Student: The target is an autophagy-related protein from the grass family, with this sequence: MAKTSSFKLEHPLEKRQSEANRIREKYPDRIPVIVEKAERSDIPDIDKKKYLVPADLTVGQFVYVVRKRIKLSAEKAIFIFVKNTLPPTAALMSSIYEENKDEDGFLYMTYSGENTFGVL

The starting binder is this nanobody: EVQLVESGGGVVQPGGSLRLSCAASGFSLGDYLMAWYRQAAGIERELIASIFDDGVTFYVDSVKGRFTISRDNSENTMYLQMNSLRAEDTGLYYCARLALVPGGETYWGQGTLVTVSS

Computed backbone of the complex, before any changes:
């Protein structure tokens, strides 16, 4: 059972919806994404969780962005999940967004050092 | 002031080659995620190649193997070598400094026109 996003706990739905709508209106070519660490993963924390990602970046390119943000050593693995599933690395972020966006208009992604999301 | 100025566009035959340049000023190009976009008439700009601050590059499938993104940090200039050009490569080519966080701005050049026709 996945834990509720801390971003969702910190911000009421109405405010999250309003922000995502404003972002999409002002920046129609960028995807609003929330990136959070999977609970109990030993991978480094990310310093910023909110991203406005160019819509035609691939998932693989965005995984590389996250690696750099957490300063992960090149030999260490990172896995980024959407709704507990690994998205294809060649997929466009816009495609992932349209298929998986939350009711609030954000795309939620969780990263882990392990290929088993949510395992305790 | 951040500025990006593209050059090197022109008319070329199918199968030909062009090298585009993007001269940057107001920032160190090698510190940022930089990209080339293209825009054909009647459609939105598409990202075709990118280069990260550490030199790692990415390409969309339609240009992979034909286009090469590169940079010379001492000249503060990014390049796009385009080989085996096709009619569908015709369009305006823009360089960009991408931003991935709120509060960061994407900066665009004015574009340079590439026309591939016989």
């Amino acid at each position: 059972m996945a834990k509720t996003s801390s971003f969702k706990l910190e911000h009421p739905l109405e405010k999250r919806q309003s922000e995502a709508n404003r972002i999409r209106e002002k920046y129609p070519d960028r995807i609003p994404v929330i990136v959070e660490k999977a609970e109990r993963s030993d991978i480094p924390d990310i310093d910023k969780k909110k991203y406005l990602v160019p819509a035609d970046l691939t998932v693989g390119q965005f995984v590389y962005v996250v690696r750099k943000r957490i300063k992960l050593s090149a030999e260490k693995a990172i896995f980024i999940f959407v709704k507990n599933t690994l998205p294809p690395t060649a997929a466009l972020m816009s495609s992932i967004y349209e298929e998986n966006k939350d009711e609030d208009g954000f795309l939620y992604m969780t990263y882990s050092g392990e290929n088993t999301f949510g395992v305790l | 002031e951040v500025q990006l100025v593209e050059s090197g566009g022109g008319v070329v035959q199918p199968g030909g080659s062009l090298r585009l340049s993007c001269a940057a000023s107001g920032f160190s190009l090698g510190d940022y995620l930089m990209a080339w976009y293209r825009q054909a008439a009647g459609i939105e700009r598409e990202l075709i190649a990118s280069i990260f601050d550490d030199g790692v590059t990415f390409y969309v499938d339609s240009v992979k193997g034909r286009f090469t993104i590169s940079r010379d940090n001492s000249e503060n200039t990014m390049y796009l070598q385009m080989n085996s050009l096709r009619a569908e490569d015709t369009g305006l080519y823009y360089c960009a400094r991408l931003a991935l966080v709120p509060g960061g701005e994407t900066y665009w050049g004015q574009g340079t026109l590439v026309t591939v026709s016989s």

How does it sit on the target?

Tutor: Numbering each chain sequentially, CDR2 lies against a target helix: binder Phe52, Val56 and Phe58 gather around target Tyr64, while binder Asp53 and Asp54 pair with target Lys68. In CDR3, Leu100 hydrogen-bonds backbone to backbone with Leu52 on a target strand. All structures and binding effects here are computed predictions, not laboratory measurements.

Student: Binder Asp54 has that salt bridge and also hydrogen-bonds to target Tyr64. What does Asp54Glu do?

Tutor: It is predicted to impair binding, and no reliable pose emerges. The charge is unchanged, so side-chain length probably matters.

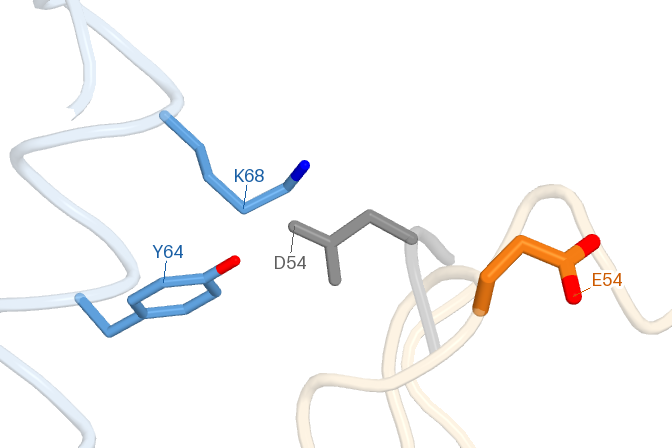
Asp54Glu overlaid on the earlier pose near target Tyr64 and Lys68, with the old side chain gray, the new orange and target residues blue. The close-ups each come from a single predicted structure, whose polar contacts are dashed; the text counts only contacts that most of the models share.

Student: What about Phe58Trp, Leu100Phe and Glu105Asn? Phe58 rests on target Gln61 and Tyr64, Leu100 on target Val53 and Val65, and Glu105 grazes target Tyr27.

Tutor: That design badly underperforms the start in silico and cannot be placed confidently. The larger rings may crowd the interface.

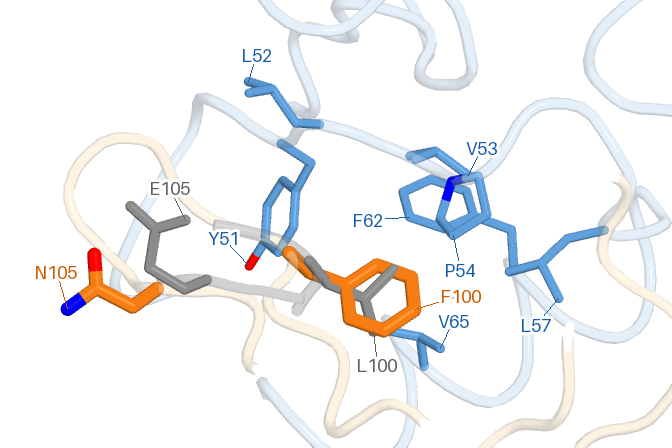
Leu100Phe and Glu105Asn, with target Leu52, Val53 and Val65.

Student: And Val56Trp, Phe58Val and Ala99Tyr? The first two positions touch target Tyr64, and Ala99 has a backbone hydrogen bond to target Arg30.

Tutor: They are predicted to be very harmful, leaving the pose uncertain. Redistributing bulk may spoil the fit, though no single mutation can be blamed.

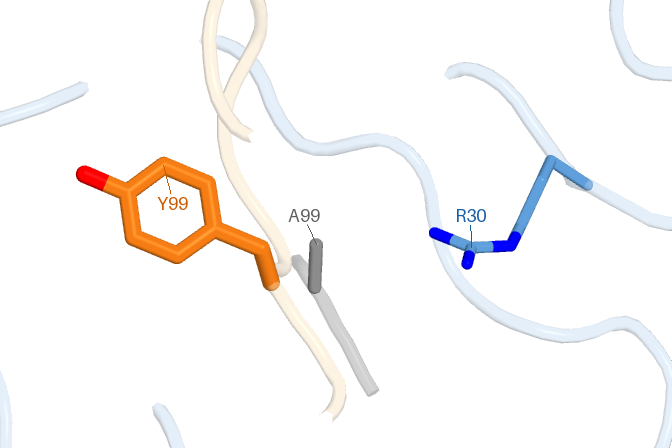
Ala99Tyr beside target Arg30.

Student: Gly104 only brushes target Arg30. How does Gly104Asp fare?

Tutor: It is predicted to improve binding, giving us the current lead. Contact stays marginal and doesn't explain the gain; longer-range attraction to the arginine is one possibility.

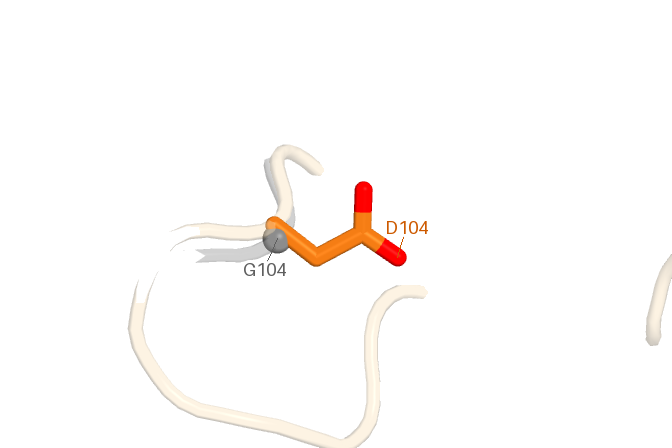
Gly104Asp, with no target residue near enough to draw.

Student: Suppose we add Asp54Leu, Ala99Asp and Leu100Tyr, where the binder bonds to target Tyr64 and Lys68, Arg30, and Leu52, respectively?

Tutor: The combination is predicted to be strongly deleterious. No dependable pose results, but a lost salt bridge and extra bulk at binder position 100 are plausible causes.

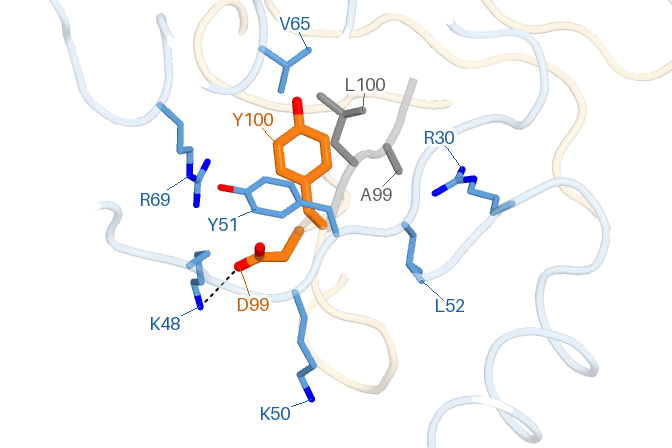
Leu100Tyr and Ala99Asp near target Arg30, Leu52 and Val65.

Student: Val101 lies against target Lys48 and Tyr51. What happens with Val101Glu?

Tutor: It is predicted to boost binding and is kept. The glutamate forms salt bridges with target Lys48 and Arg69, which likely suits this positive patch. Binder Glu101 and Asp104 also gain backbone hydrogen bonds to target Arg30, and binder Glu105 bonds to target Tyr27.

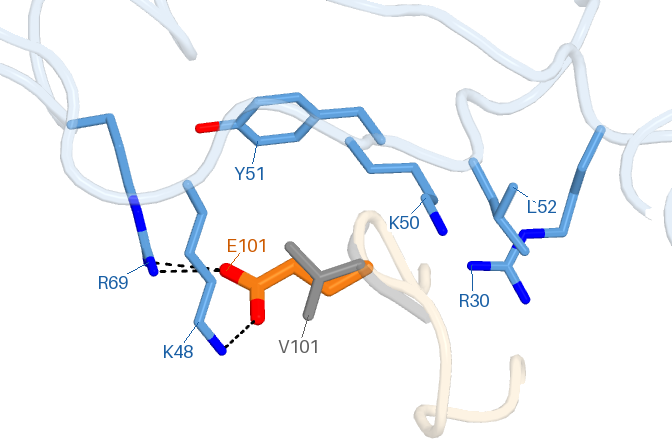
Val101Glu among target Arg30, Lys48, Tyr51 and Arg69.

Student: What if Glu101Tyr replaces that glutamate, alongside Ala99Gly and Glu105Asp, at positions bonded to target Arg30 and Tyr27?

Tutor: This design outperforms the current lead in silico and replaces it. Tyr101 trades the salt bridges for packing against target Lys48 and Tyr51, the backbone bonds to target Arg30 persist, and binder position 105 loses its hydrogen bond. The ring's broad surface may compensate, but the three mutations share the credit.

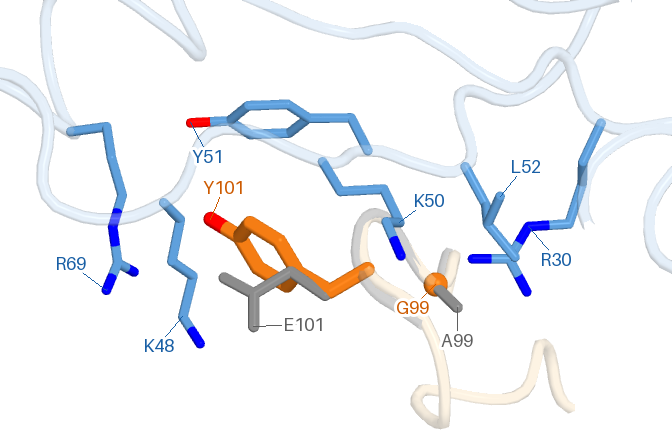
Glu101Tyr and Ala99Gly with target Arg30, Lys48 and Tyr51.

Student: How about Asp54Thr, Pro102Leu and Asp104Pro? The aspartates bond to target Tyr64, Lys68 and Arg30, and the proline sits on target Lys50 and Leu52.

Tutor: They are predicted to diminish binding sharply, with no trustworthy pose. Moving a proline could reshape CDR3, and two negative charges disappear.

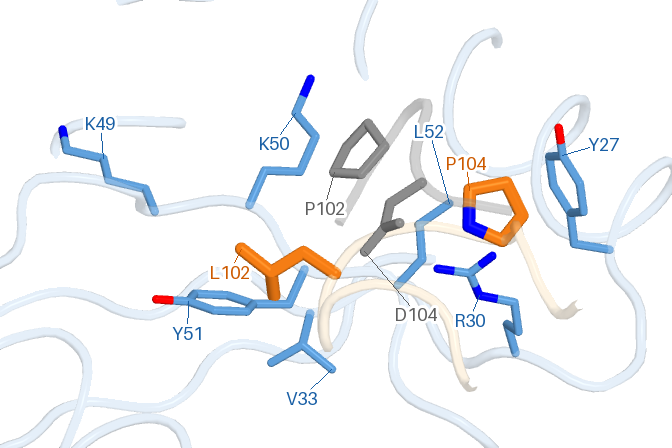
Pro102Leu and Asp104Pro overlaid on the earlier pose, near target Arg30, Lys50 and Leu52.

Student: And Leu98Ile, Gly99Asp and Tyr101Phe? Leu98 touches target Pro54, while the other two hold backbone bonds to target Arg30.

Tutor: These are predicted to be very harmful together. The binder's placement is unresolved, so contacts cannot tell us why.

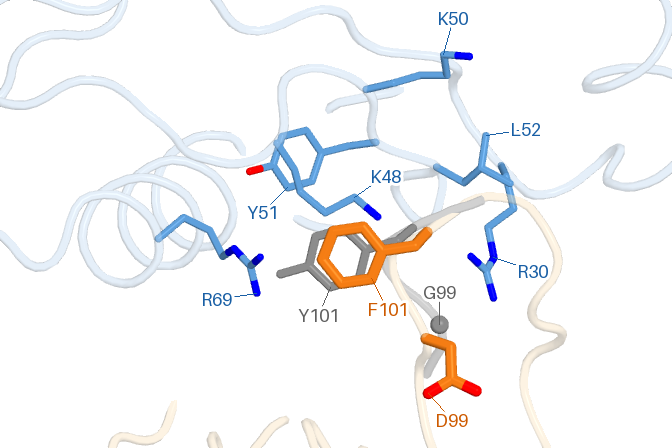
Tyr101Phe and Gly99Asp near target Arg30, Tyr51 and Arg69.

Student: Tyr101 also leans on target Lys48 and Tyr51. What does Tyr101Val do alone?

Tutor: It is predicted to impair binding greatly. Valine still touches both, but binder positions 101 and 104 lose their backbone bonds to target Arg30, and binder Leu98 leaves target Pro54. Although binder Thr106 gains a bond to that arginine, tyrosine seems to seat the whole loop better.

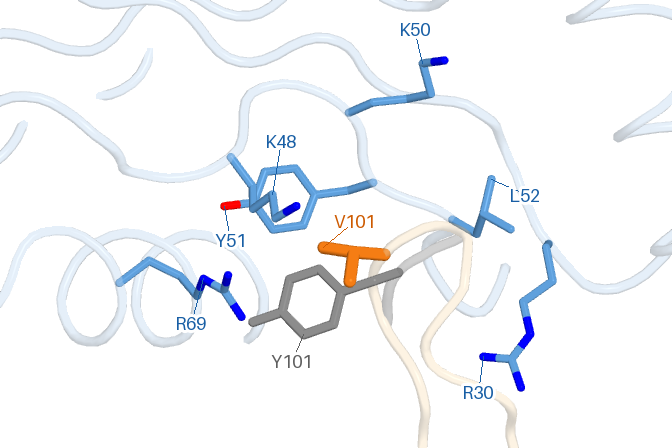
Tyr101Val beside target Arg30, Lys48 and Tyr51.

Student: What of Leu98Trp, Leu100Asp and Pro102Phe, at positions contacting target Pro54, Val65, Lys50 and Leu52?

Tutor: The design underperforms severely in silico and has no convincing pose. Burying a charge beside target Val65 is probably costly, and the rings may not fit.

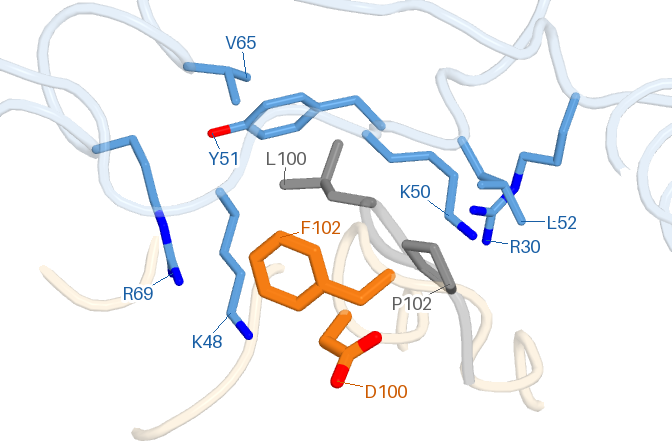
Pro102Phe and Leu100Asp near target Lys50, Leu52 and Val65.

Student: Take Leu100Ile, Tyr101Phe and Asp104Pro. The leucine has a backbone bond to target Leu52, the others to target Arg30. What follows?

Tutor: They are predicted to be highly deleterious. All three bonds vanish, as does binder Gly99's. Ile100 still touches target Val65, Phe101 moves to target Arg69, and Pro104 meets target Tyr27 and Leu52. That packing apparently cannot replace the hydrogen bonds.

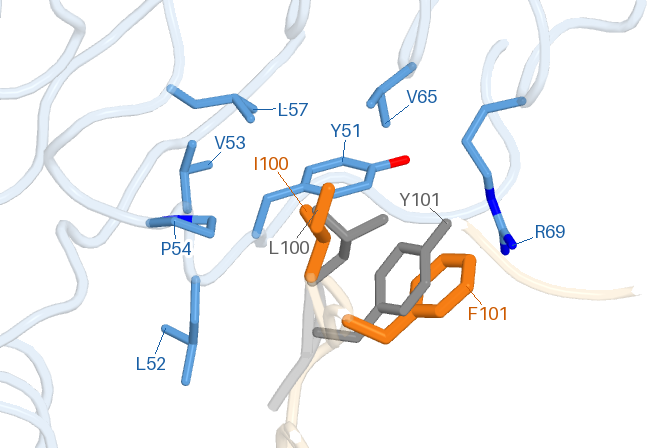
Tyr101Phe and Leu100Ile with target Leu52, Val65 and Arg69.

Student: In CDR2, Ser50 hydrogen-bonds to target Gln61, while binder Asp54 and Phe58 both contact target Tyr64. What about Ser50Tyr, Asp54Thr and Phe58Met?

Tutor: This set is predicted to diminish binding greatly. The pose shifts: Tyr50 meets target Pro54, Thr54 target Lys68 and Arg69, and Met58 target Leu57. Binder Phe52 also leaves target Tyr64, suggesting that the original residues align CDR2 on the helix.

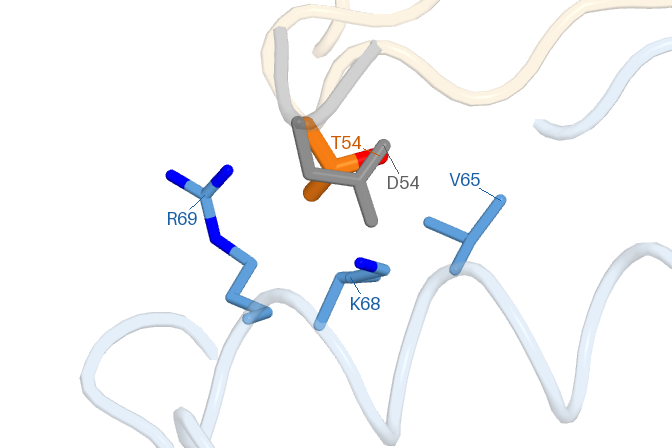
Asp54Thr near target Val65, Lys68 and Arg69, with the old binder overlaid on the new pose.

Student: Thr106 hardly reaches target Arg30. How does Thr106Glu compare?

Tutor: It is predicted to be neutral and isn't kept. Glu106 packs against the arginine and forms a salt bridge, perhaps offset by the cost of shedding water.

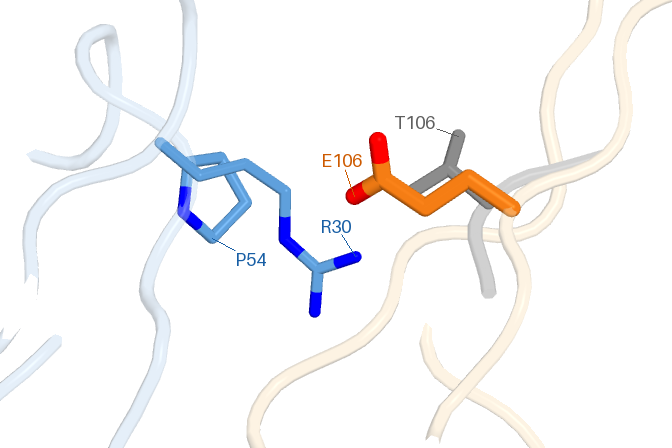
Thr106Glu with target Arg30 and Pro54.

Student: And Asp54Ile alone, at the position bonded to target Tyr64 and Lys68?

Tutor: It is predicted to be very harmful. Isoleucine keeps the packing on target Tyr64 but loses the hydrogen bond and salt bridge, and binder Tyr101 loses its bond to target Arg30. Considering Asp54Glu too, this site appears to need a short, acidic side chain.

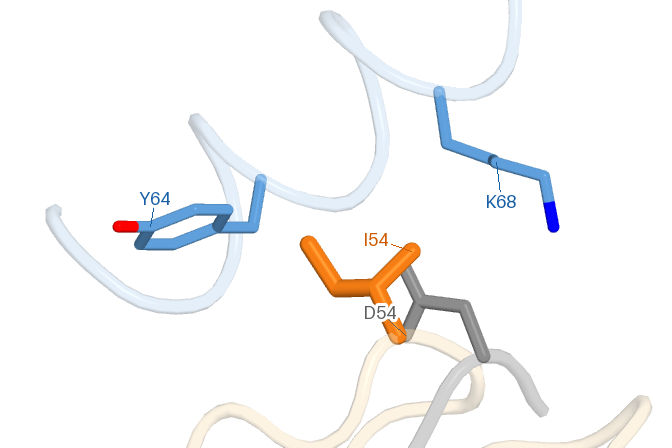
Asp54Ile beside target Tyr64 and Lys68.

Student: What about Leu100Val, Tyr101Glu and Asp105Glu? Leu100 touches target Val65, Tyr101 covers target Lys48 and Tyr51, and Asp105 skims target Tyr27 and Arg30.

Tutor: The design underperforms the current lead in silico. Glu101 regains its salt bridges and Glu105 its bond to target Tyr27, while Val100 keeps its backbone bond but loses target Val65. Reduced packing may outweigh the polar gains.

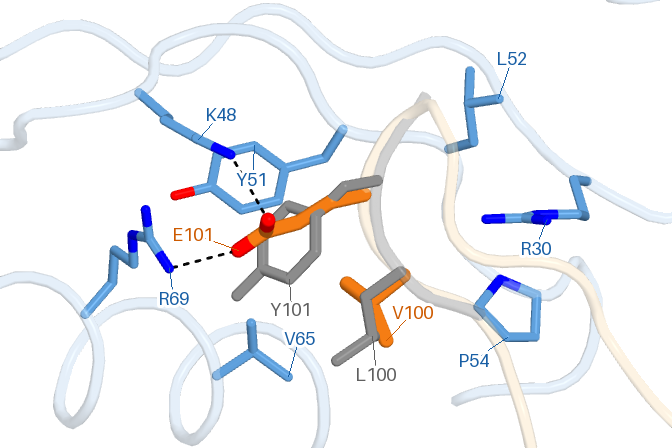
Tyr101Glu and Leu100Val among target Lys48, Val65 and Arg69.

Student: And Leu100Val with Gly99Ala and Thr106Ile? Leu100 contacts target Leu52 and Val65; Gly99 bonds to target Arg30, which binder Thr106 merely grazes.

Tutor: This combination is predicted to be beneficial and becomes the current lead. Both backbone bonds remain, Val100 touches target Val53 and Val65, Ile106 rests against target Arg30, and binder Pro102 adds target Tyr51. Closer nonpolar packing may explain it, though valine's fit seems to depend on its neighbors.

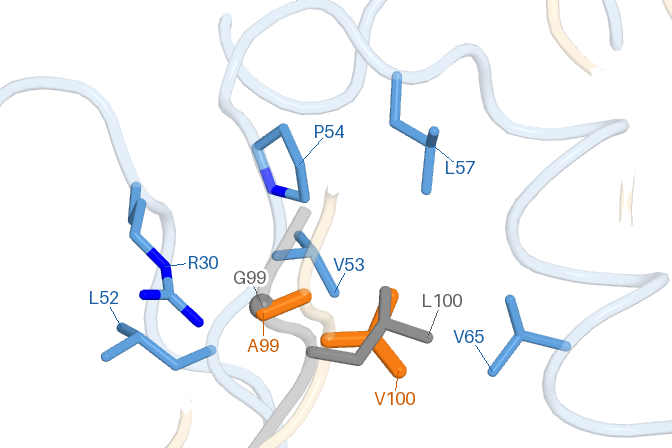
Leu100Val and Gly99Ala with target Arg30, Leu52, Val53 and Val65.

Student: Which design is best overall?

Tutor: That one, which far outperforms the start in silico and has a confidently modelled interface. It carries Leu100Val, Val101Tyr, Gly104Asp, Glu105Asp and Thr106Ile: EVQLVESGGGVVQPGGSLRLSCAASGFSLGDYLMAWYRQAAGIERELIASIFDDGVTFYVDSVKGRFTISRDNSENTMYLQMNSLRAEDTGLYYCARLAVYPGDDIYWGQGTLVTVSS

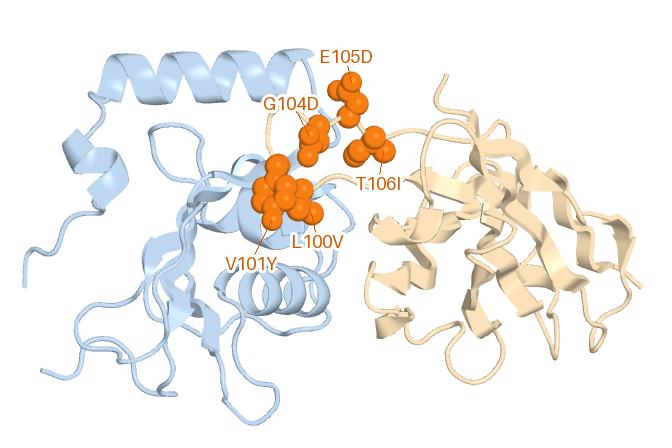
The whole final complex, with the target pale blue, the binder pale orange and side chains differing from the start as orange spheres.

Student: So what does this target want from a binder?

Tutor: In CDR2, the predictions favor aspartate at 54, facing target Tyr64 and Lys68. Every lead also keeps binder Ser50, Phe52, Asp53, Val56 and Phe58 against that helix.

In CDR3, they favor preserving the backbone bonds to target Leu52 and Arg30. The preferred loop has leucine at 98, a small residue at 99, leucine or valine at 100, proline at 102, aspartate at 104 and isoleucine at 106. Position 101 suits tyrosine, which in the best design packs against target Lys48, Tyr51 and Arg69 and hydrogen-bonds to that arginine.

They disfavor lengthening binder Asp54 or making it nonpolar, and shrinking Tyr101 to valine. On the weaker evidence of combined mutations, they also argue against rings or acids at binder positions 99 and 100, replacing Pro102, and proline at 104.